# Substitutions in a nanobody against tRNA (guanine-N(7)-)-methyltransferase

The target was tRNA (guanine-N(7)-)-methyltransferase from Pseudomonadota.

Target sequence: MEIGFGMGTSTAEIARSNLNKNYIAIEVHSPGVGNLLKLIQENKISNLKIIQHDAVEVLNSMIKNDSLDGIHIFFPDPWPKKRHHKRRLIQSNLLKLIAQKIKKSGYLHIATDWEDYAFWIIDLLDKEDLLQKMSDDFFKKPDYRPLTKYENRGIKLGYKVWDMIYRRI

Starting nanobody, numbered sequentially along the chain: QVKLEESGGGLVQAGRSLRLSCAASEHLSSFSAMGWFRQAPGKERESVAVIYSHRGITSYADSVKGRFTISRDNAKKTLYLQMNSLKPEDTAVYYCAARYPGVRDGWSWGQGTQVTVSS

In silico complex, binder last:
Amino acid sequence: MEIGFGMGTSTAEIARSNLNKNYIAIEVHSPGVGNLLKLIQENKISNLKIIQHDAVEVLNSMIKNDSLDGIHIFFPDPWPKKRHHKRRLIQSNLLKLIAQKIKKSGYLHIATDWEDYAFWIIDLLDKEDLLQKMSDDFFKKPDYRPLTKYENRGIKLGYKVWDMIYRRI
Amino acid sequence: QVKLEESGGGLVQAGRSLRLSCAASEHLSSFSAMGWFRQAPGKERESVAVIYSHRGITSYADSVKGRFTISRDNAKKTLYLQMNSLKPEDTAVYYCAARYPGVRDGWSWGQGTQVTVSS
């Protein structure tokens, strides 16, 4: 499952490159949904489904506990101003819900290029009893996550993407 | 606005060790990250090692993992790079860098120190 797929370019690439897996992609933004539908049609993607709805409601009402192999949350809005931090997608209540929906030995993968948000996410993840850090190396990108245009330039300039990967225990 | 001054560079034989130091003009707690970068002749500047204020998380380039160690001494306002098992490929100008909290764009740079590794 991917939550907040934006324009869906990376989502489509992941699904095309992993035909042995089925993907559910969740977004509320109509232009993003429209773009991913176009990419699905153009690339004849058969292993990807879209849900245009609130991710919390989808997880609660449509996803059985212990059913997902993994959840991806890539580049959620960082809301860098302190007064906006309550708008951040990654909160303790969401992580608790996510952990219940991932089957044992499944994974949660969150990526961000905002270090202040990465610190926030790590602190929240480390408090979750059902989630365990898979690696202390947050800077090793898994092969299935495509490089972004921003990421290539940012890496050379010493701006890292944080790949936080936790196992459901 | 921070001033960063590197020292400890020089000529060293392959397989030996060198320790770089970087003196900062302000307390190291002012930064969200500090790091070492290097630039070999005709190449782009590349990240070597970064240390974050948050939990002391470190990042290393693959080419230096297990050989180089980044550390800091808050009391001395100094960042270090311990370089062990040096190779000719490590020859470069090494730069100290620091980044403030909440600023995504721009490292503050030192002037650089030359490290030359001879076979």

All structures and binding effects here were computed rather than measured, and would need testing at the bench.

## Mutant 1: Y52I and H54Y

The binder received Y52I and H54Y, and the predicted outcome for binding was a large decline. In the starting CDR2, Y52 lay against the target's aromatic F119, F139 and W162, while H54 touched target F119 and hydrogen-bonded to D123. The mutant could not be placed reliably on the target. Isoleucine may have covered that aromatic patch poorly, but neither substitution was tested alone. The starting design remained the incumbent.

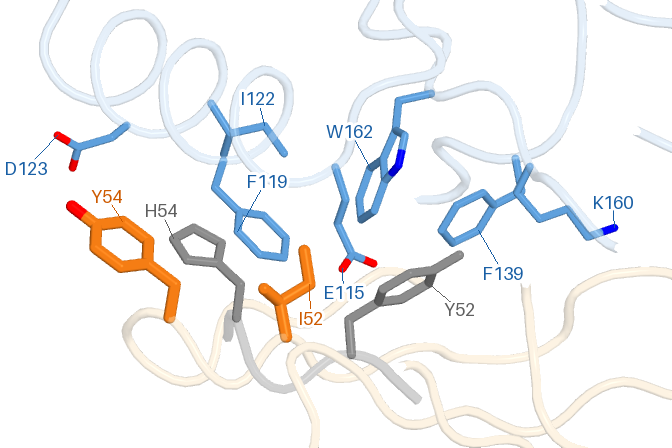
Y52I and H54Y near target F119, D123, F139 and W162, with old side chains gray, new ones orange and target residues blue. These views use one predicted model apiece and draw its polar contacts as dashes; the discussion ignores those that don't recur across predictions.

## Mutant 2: H54Y and P101I

I'd call H54Y with P101I a predicted winner for binding. The binder's Y54 kept the hydrogen bond to target D123, added one to the backbone of F119, and nestled against F119, I122 and D123. Position 101 in CDR3 made no lasting contact before or after, so the larger ring at 54 seemed the likelier contributor.

Elsewhere, framework F37 reached target L157 and framework S47 formed a backbone hydrogen bond with target K156, although binder Y52 left target F119. Since H54Y was tolerated here, Y52I became the main suspect in mutant 1. Both new substitutions were carried forward.

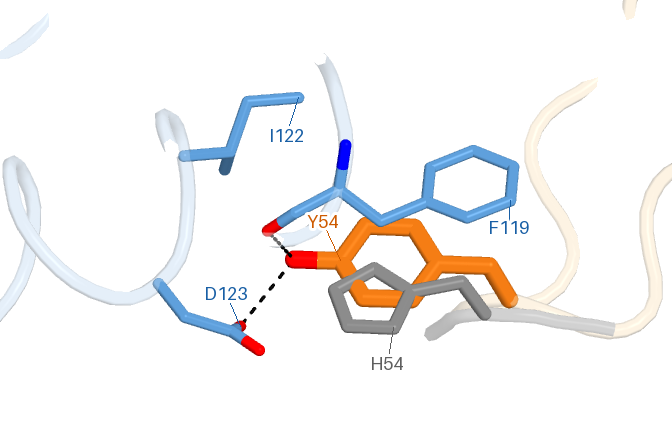
H54Y beside target F119, I122 and D123.

## Mutant 3: Y52K and S59N

When Y52K and S59N entered the incumbent, predicted binding declined sharply. In CDR2, Y52 had rested on target E115, F139 and W162, while S59 touched target F139 and hydrogen-bonded to K160. No dependable binding arrangement emerged, perhaps because a charged lysine was costly to bury against aromatic rings. The pair was discarded.

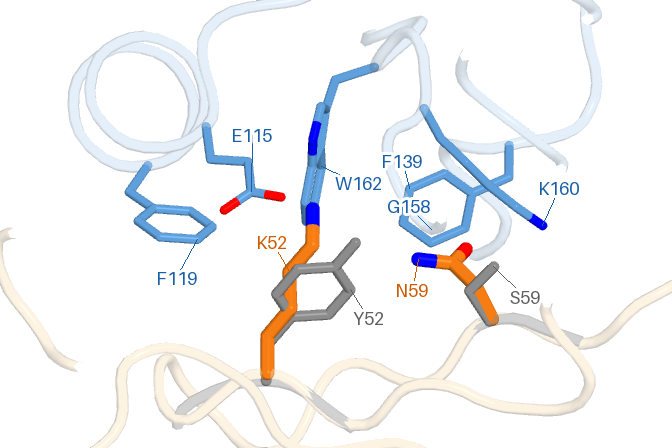
Y52K and S59N laid onto the incumbent's pose, near target E115, F139, K160 and W162.

## Mutant 4: V50I and D105E

The substitutions V50I and D105E were made, and the computed outcome was an improvement in binding. In CDR2, V50 had made no consistent contact, whereas isoleucine, larger by one carbon, reached target G158. Framework S47 also gained a hydrogen bond to the backbone of target I155. Position 105 in CDR3 only grazed target Y159 with either acid, so filling a small gap at 50 was the more plausible explanation. This mutant became the incumbent.

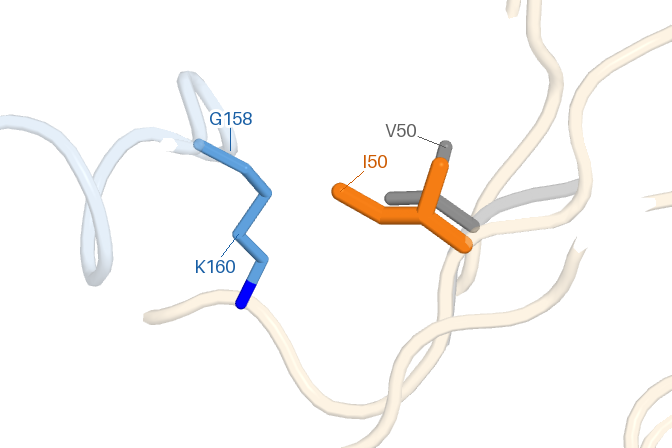
V50I beside target G158 and K160.

## Mutant 5: S59T, R99Y and G106Y

I'd call S59T, R99Y and G106Y together a heavy loser for predicted binding. In CDR3, R99 had formed a salt bridge with target E115; tyrosine still hydrogen-bonded there but offered no positive charge. Binder T59 lost the hydrogen bond to target K160, while Y106 preserved its backbone bond to target Y159. Framework contacts with target I155, K156 and L157 also vanished. Any of these losses could have mattered, and the incumbent stayed.

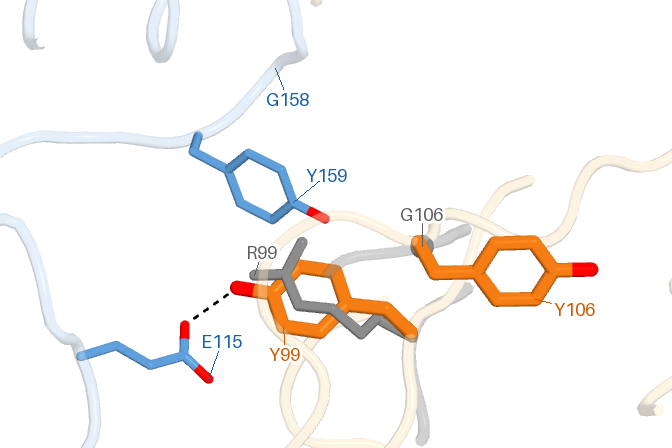
R99Y and G106Y near target E115, G158 and Y159.

## Mutant 6: Y54H, S59V and R99M

With Y54H, S59V and R99M introduced, modelled binding fell steeply, and no trustworthy complex was found. In the binder, valine lacked the hydroxyl for bonding to target K160, methionine lacked the charge for pairing with target E115, and histidine offered less surface than tyrosine. Their effects could not be separated, and none was kept.

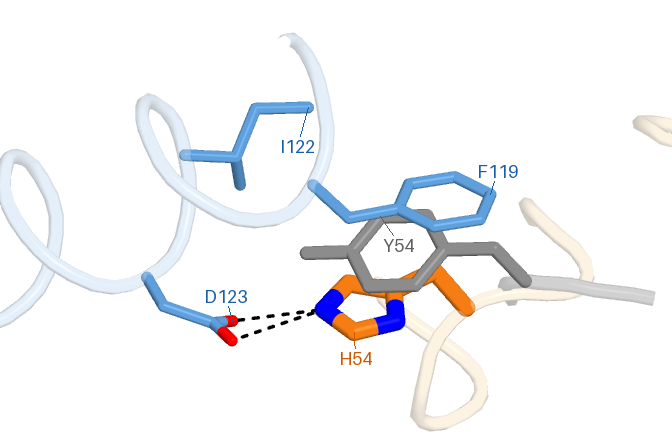
Y54H beside target F119, I122 and D123.

## Mutant 7: Y52E and Y54H

The binder was given Y52E and Y54H, and the result was a large predicted decline. Its position on the target became uncertain. Histidine at 54 had been compatible with the starting complex, so suspicion fell on Y52E, which replaced a ring with a negative charge beside target E115, F139 and W162. The incumbent kept both tyrosines.

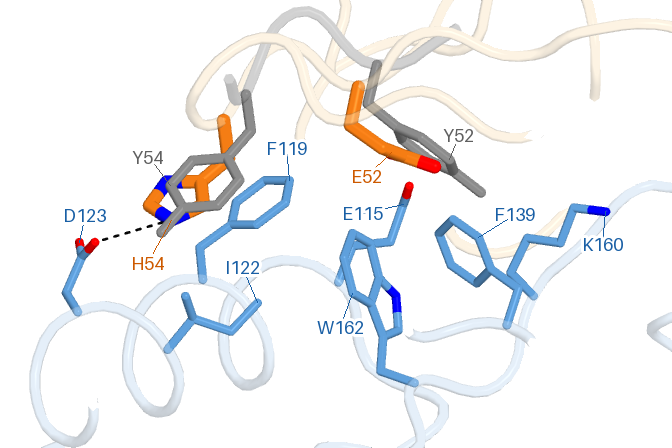
Y52E and Y54H near target E115, F119, D123, F139 and W162.

## Mutant 8: R55L and G106D

I'd rate R55L with G106D a predicted loser by a wide margin. In CDR2, R55 had formed salt bridges with target D123 and D126, despite lying near the target's positive K133. Leucine made no stable contact. Binder D106 also lost glycine's backbone hydrogen bond to target Y159, although neighboring E105 gained one. The lost charge pairing probably outweighed any relief from repulsion, and the mutant was dropped.

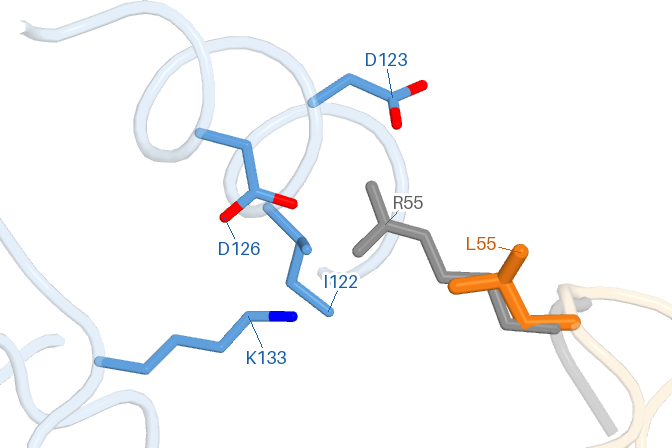
R55L near target I122, D123, D126 and K133.

## Mutant 9: Y54Q and R104F

When Y54Q and R104F were introduced, computed binding declined greatly. Binder Q54 retained contact with target F119 but lost tyrosine's hydrogen bonds and its packing against I122 and D123. In CDR3, position 104 lay against target W114 with either side chain. The contacts pointed toward position 54, though removing the charge at 104 could also have contributed. The incumbent stood.

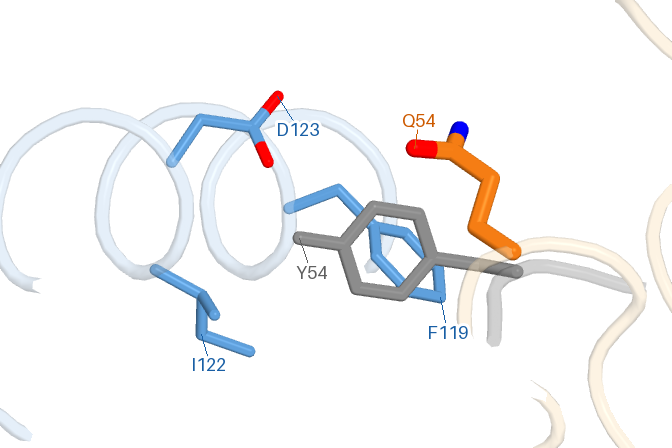
Y54Q beside target F119, I122 and D123.

## Mutant 10: S32F and R55N

The binder took on S32F and R55N, and the expected outcome was a severe decline in binding. In CDR1, S32 had only brushed target E115, whereas phenylalanine settled against target D116 and F119. Binder N55, however, could not maintain arginine's links to target D123 and D126. As with leucine, a shorter, neutral residue at 55 appeared ill suited to this acidic patch. Neither substitution was retained.

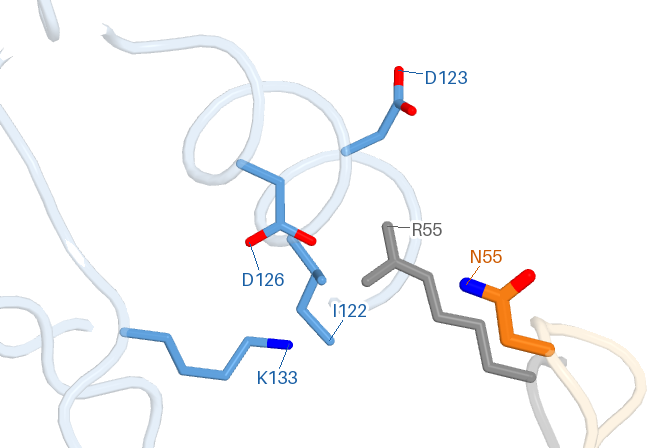
R55N near target I122, D123, D126 and K133.

## Mutant 11: Y52G and S59R

I'd call Y52G with S59R a major loser for modelled binding. No convincing complex formed, so any explanation was tentative. Glycine removed the binder ring that had covered target F139 and W162, while arginine put a bulky positive group where serine had bonded to target K160. The incumbent was unchanged.

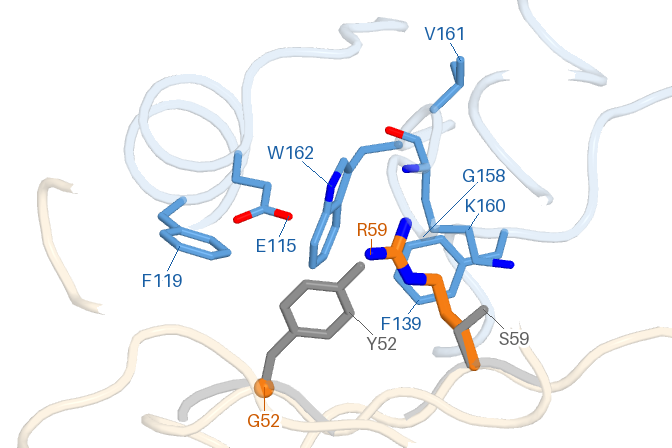
S59R and Y52G laid onto the incumbent's pose, near target F139, K160 and W162.

## Mutant 12: S32D, Y54D and R99Y

Once S32D, Y54D and R99Y were added, predicted binding dropped sharply, and the binder had no reliable placement. The substitutions put acids near target E115 and D123 while removing the arginine that had paired with E115. Repulsion from this acidic surface was a reasonable inference, and the mutant was set aside.

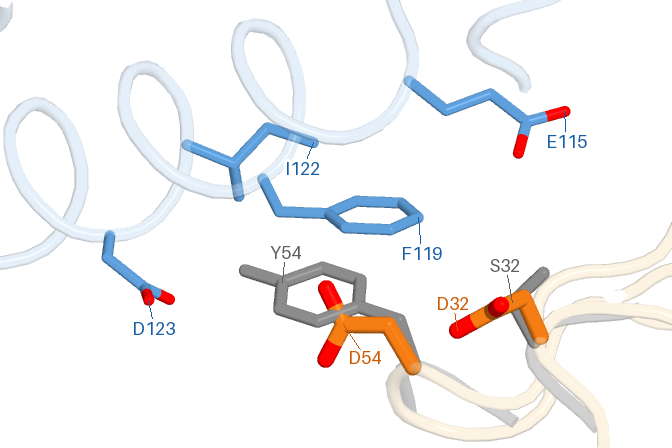
Y54D and S32D laid onto the incumbent's pose, near target E115, F119 and D123.

## Mutant 13: S53T and E105D

The substitutions S53T and E105D were made, and the predicted outcome was essentially no change. Position 53 in CDR2 had no persistent contact in either form, and binder position 105 still only skimmed target Y159. Reversing D105E at no apparent cost supported V50I as the useful part of mutant 4. The incumbent kept S53 and E105.

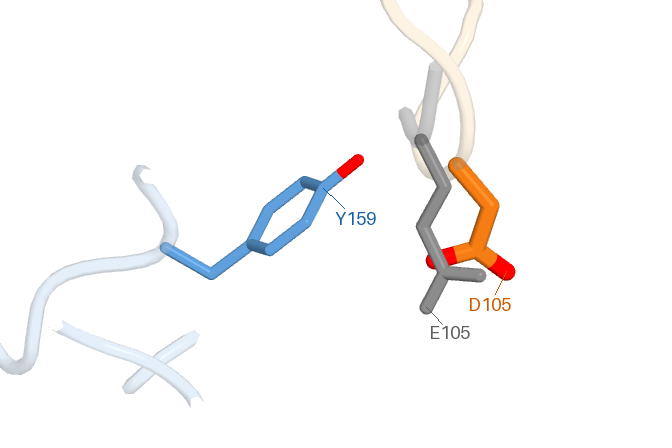
E105D beside target Y159.

## Mutant 14: I57T and R104L

I'd judge I57T with R104L a substantial loser for computed binding. In CDR2, I57 had fitted against target F138, F139 and W162, while binder R104 lay on target W114. The mutant could not be positioned with confidence. Smaller, polar threonine plausibly suited the aromatic cluster less well, but R104L could have shared the blame. Both were rejected.

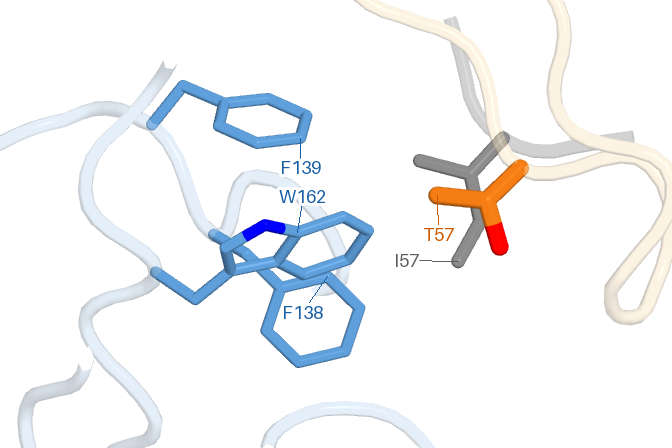
I57T beside target F138, F139 and W162.

## Mutant 15: S29D, S32P and A33V

When S29D, S32P and A33V entered the incumbent, predicted binding improved. Their own contacts did not explain it: in CDR1, D29 and P32 made no sustained contact, and V33 scarcely reached target E115.

The gains appeared in CDR3, where I101 now leaned on target E115 and D116, and R99 hydrogen-bonded to the backbone of target G158. Meanwhile, binder I50 and R104 lost their packing, and G106 its bond to target Y159. Proline and valine may have reshaped CDR1 and shifted the neighboring loop. All three substitutions were carried forward.

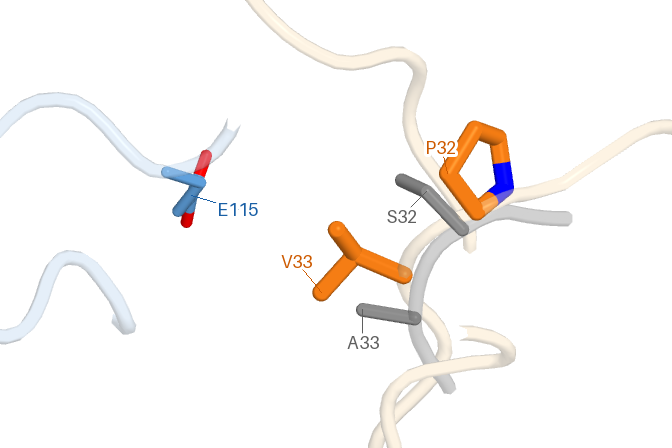
S32P and A33V near target E115.

## Mutant 16: Y52V and S59G

The binder received Y52V and S59G, and the modelled outcome was a large decline, with no well-defined complex. Both side chains shrank, probably leaving target F139 and W162 less covered and target K160 without its serine partner. The incumbent held.

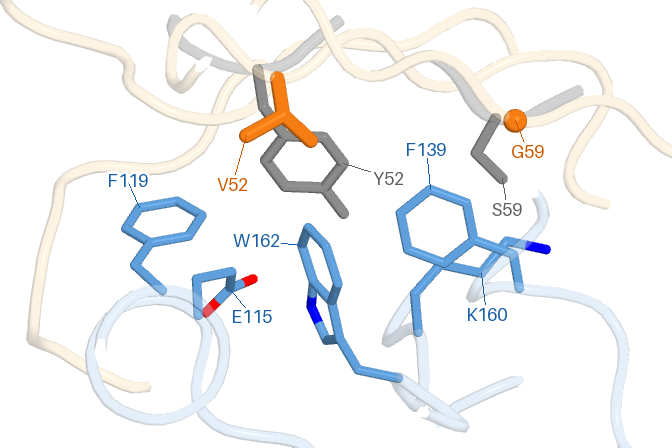
Y52V and S59G near target E115, F139, K160 and W162.

## Mutant 17: Y54R and S59L

I'd call Y54R with S59L a big loser for predicted binding. Binder R54 gained a salt bridge with target D123 but gave up packing on I122 and the bond to the backbone of F119. Binder L59 touched target F139 and K160 without a hydrogen bond, and I101 lost its hold on target E115, D116 and F119. New charge pairs, including binder R104 with target D113, apparently could not repay those losses. The mutant was discarded.

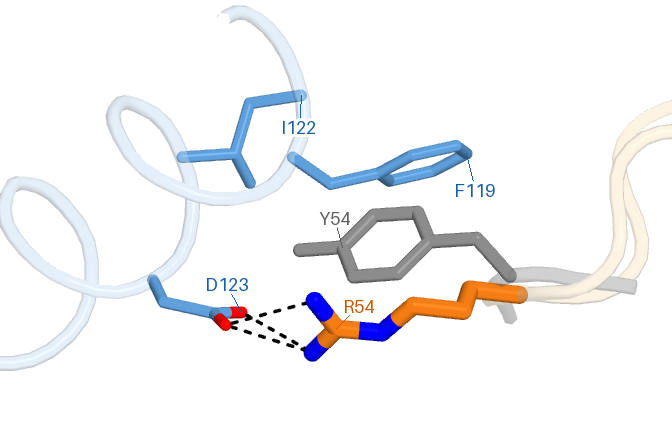
Y54R beside target F119, I122 and D123.

## What the predictions favored

The best design was mutant 15, carrying S29D, S32P, A33V, V50I, H54Y, P101I and D105E. It was predicted to bind far better than the start, with a confidently modelled interface.

Final sequence: QVKLEESGGGLVQAGRSLRLSCAASEHLDSFPVMGWFRQAPGKERESVAIIYSYRGITSYADSVKGRFTISRDNAKKTLYLQMNSLKPEDTAVYYCAARYIGVREGWSWGQGTQVTVSS

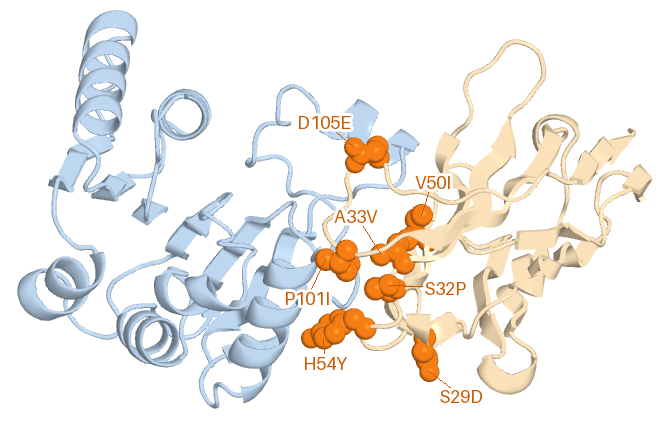
The whole final complex, with the target pale blue, the binder pale orange and side chains that differ from the start as orange spheres.

The predictions favored a CDR2 that matched the target's aromatic and acidic patches. That meant tyrosine at 52 and hydrophobic isoleucine at 57 against target F139 and W162, tyrosine at 54 to pack and hydrogen-bond along the helix bearing F119, arginine at 55 for target D123 and D126, and a small serine at 59 for target K160.

In CDR3, they favored positive R99 opposite target E115, nonpolar I101 against the same helix, and aromatic W107 along target L157 to Y159. Framework F37 and S47 supported that edge, although they, like W107, were never varied.

Because substitutions came in groups, the warnings remained inferences. The predictions argued against removing the rings at binder positions 52 and 54, neutralizing 55 or 99, making 57 polar, replacing the serine at 59, or pointing new acids at the target's acidic helix.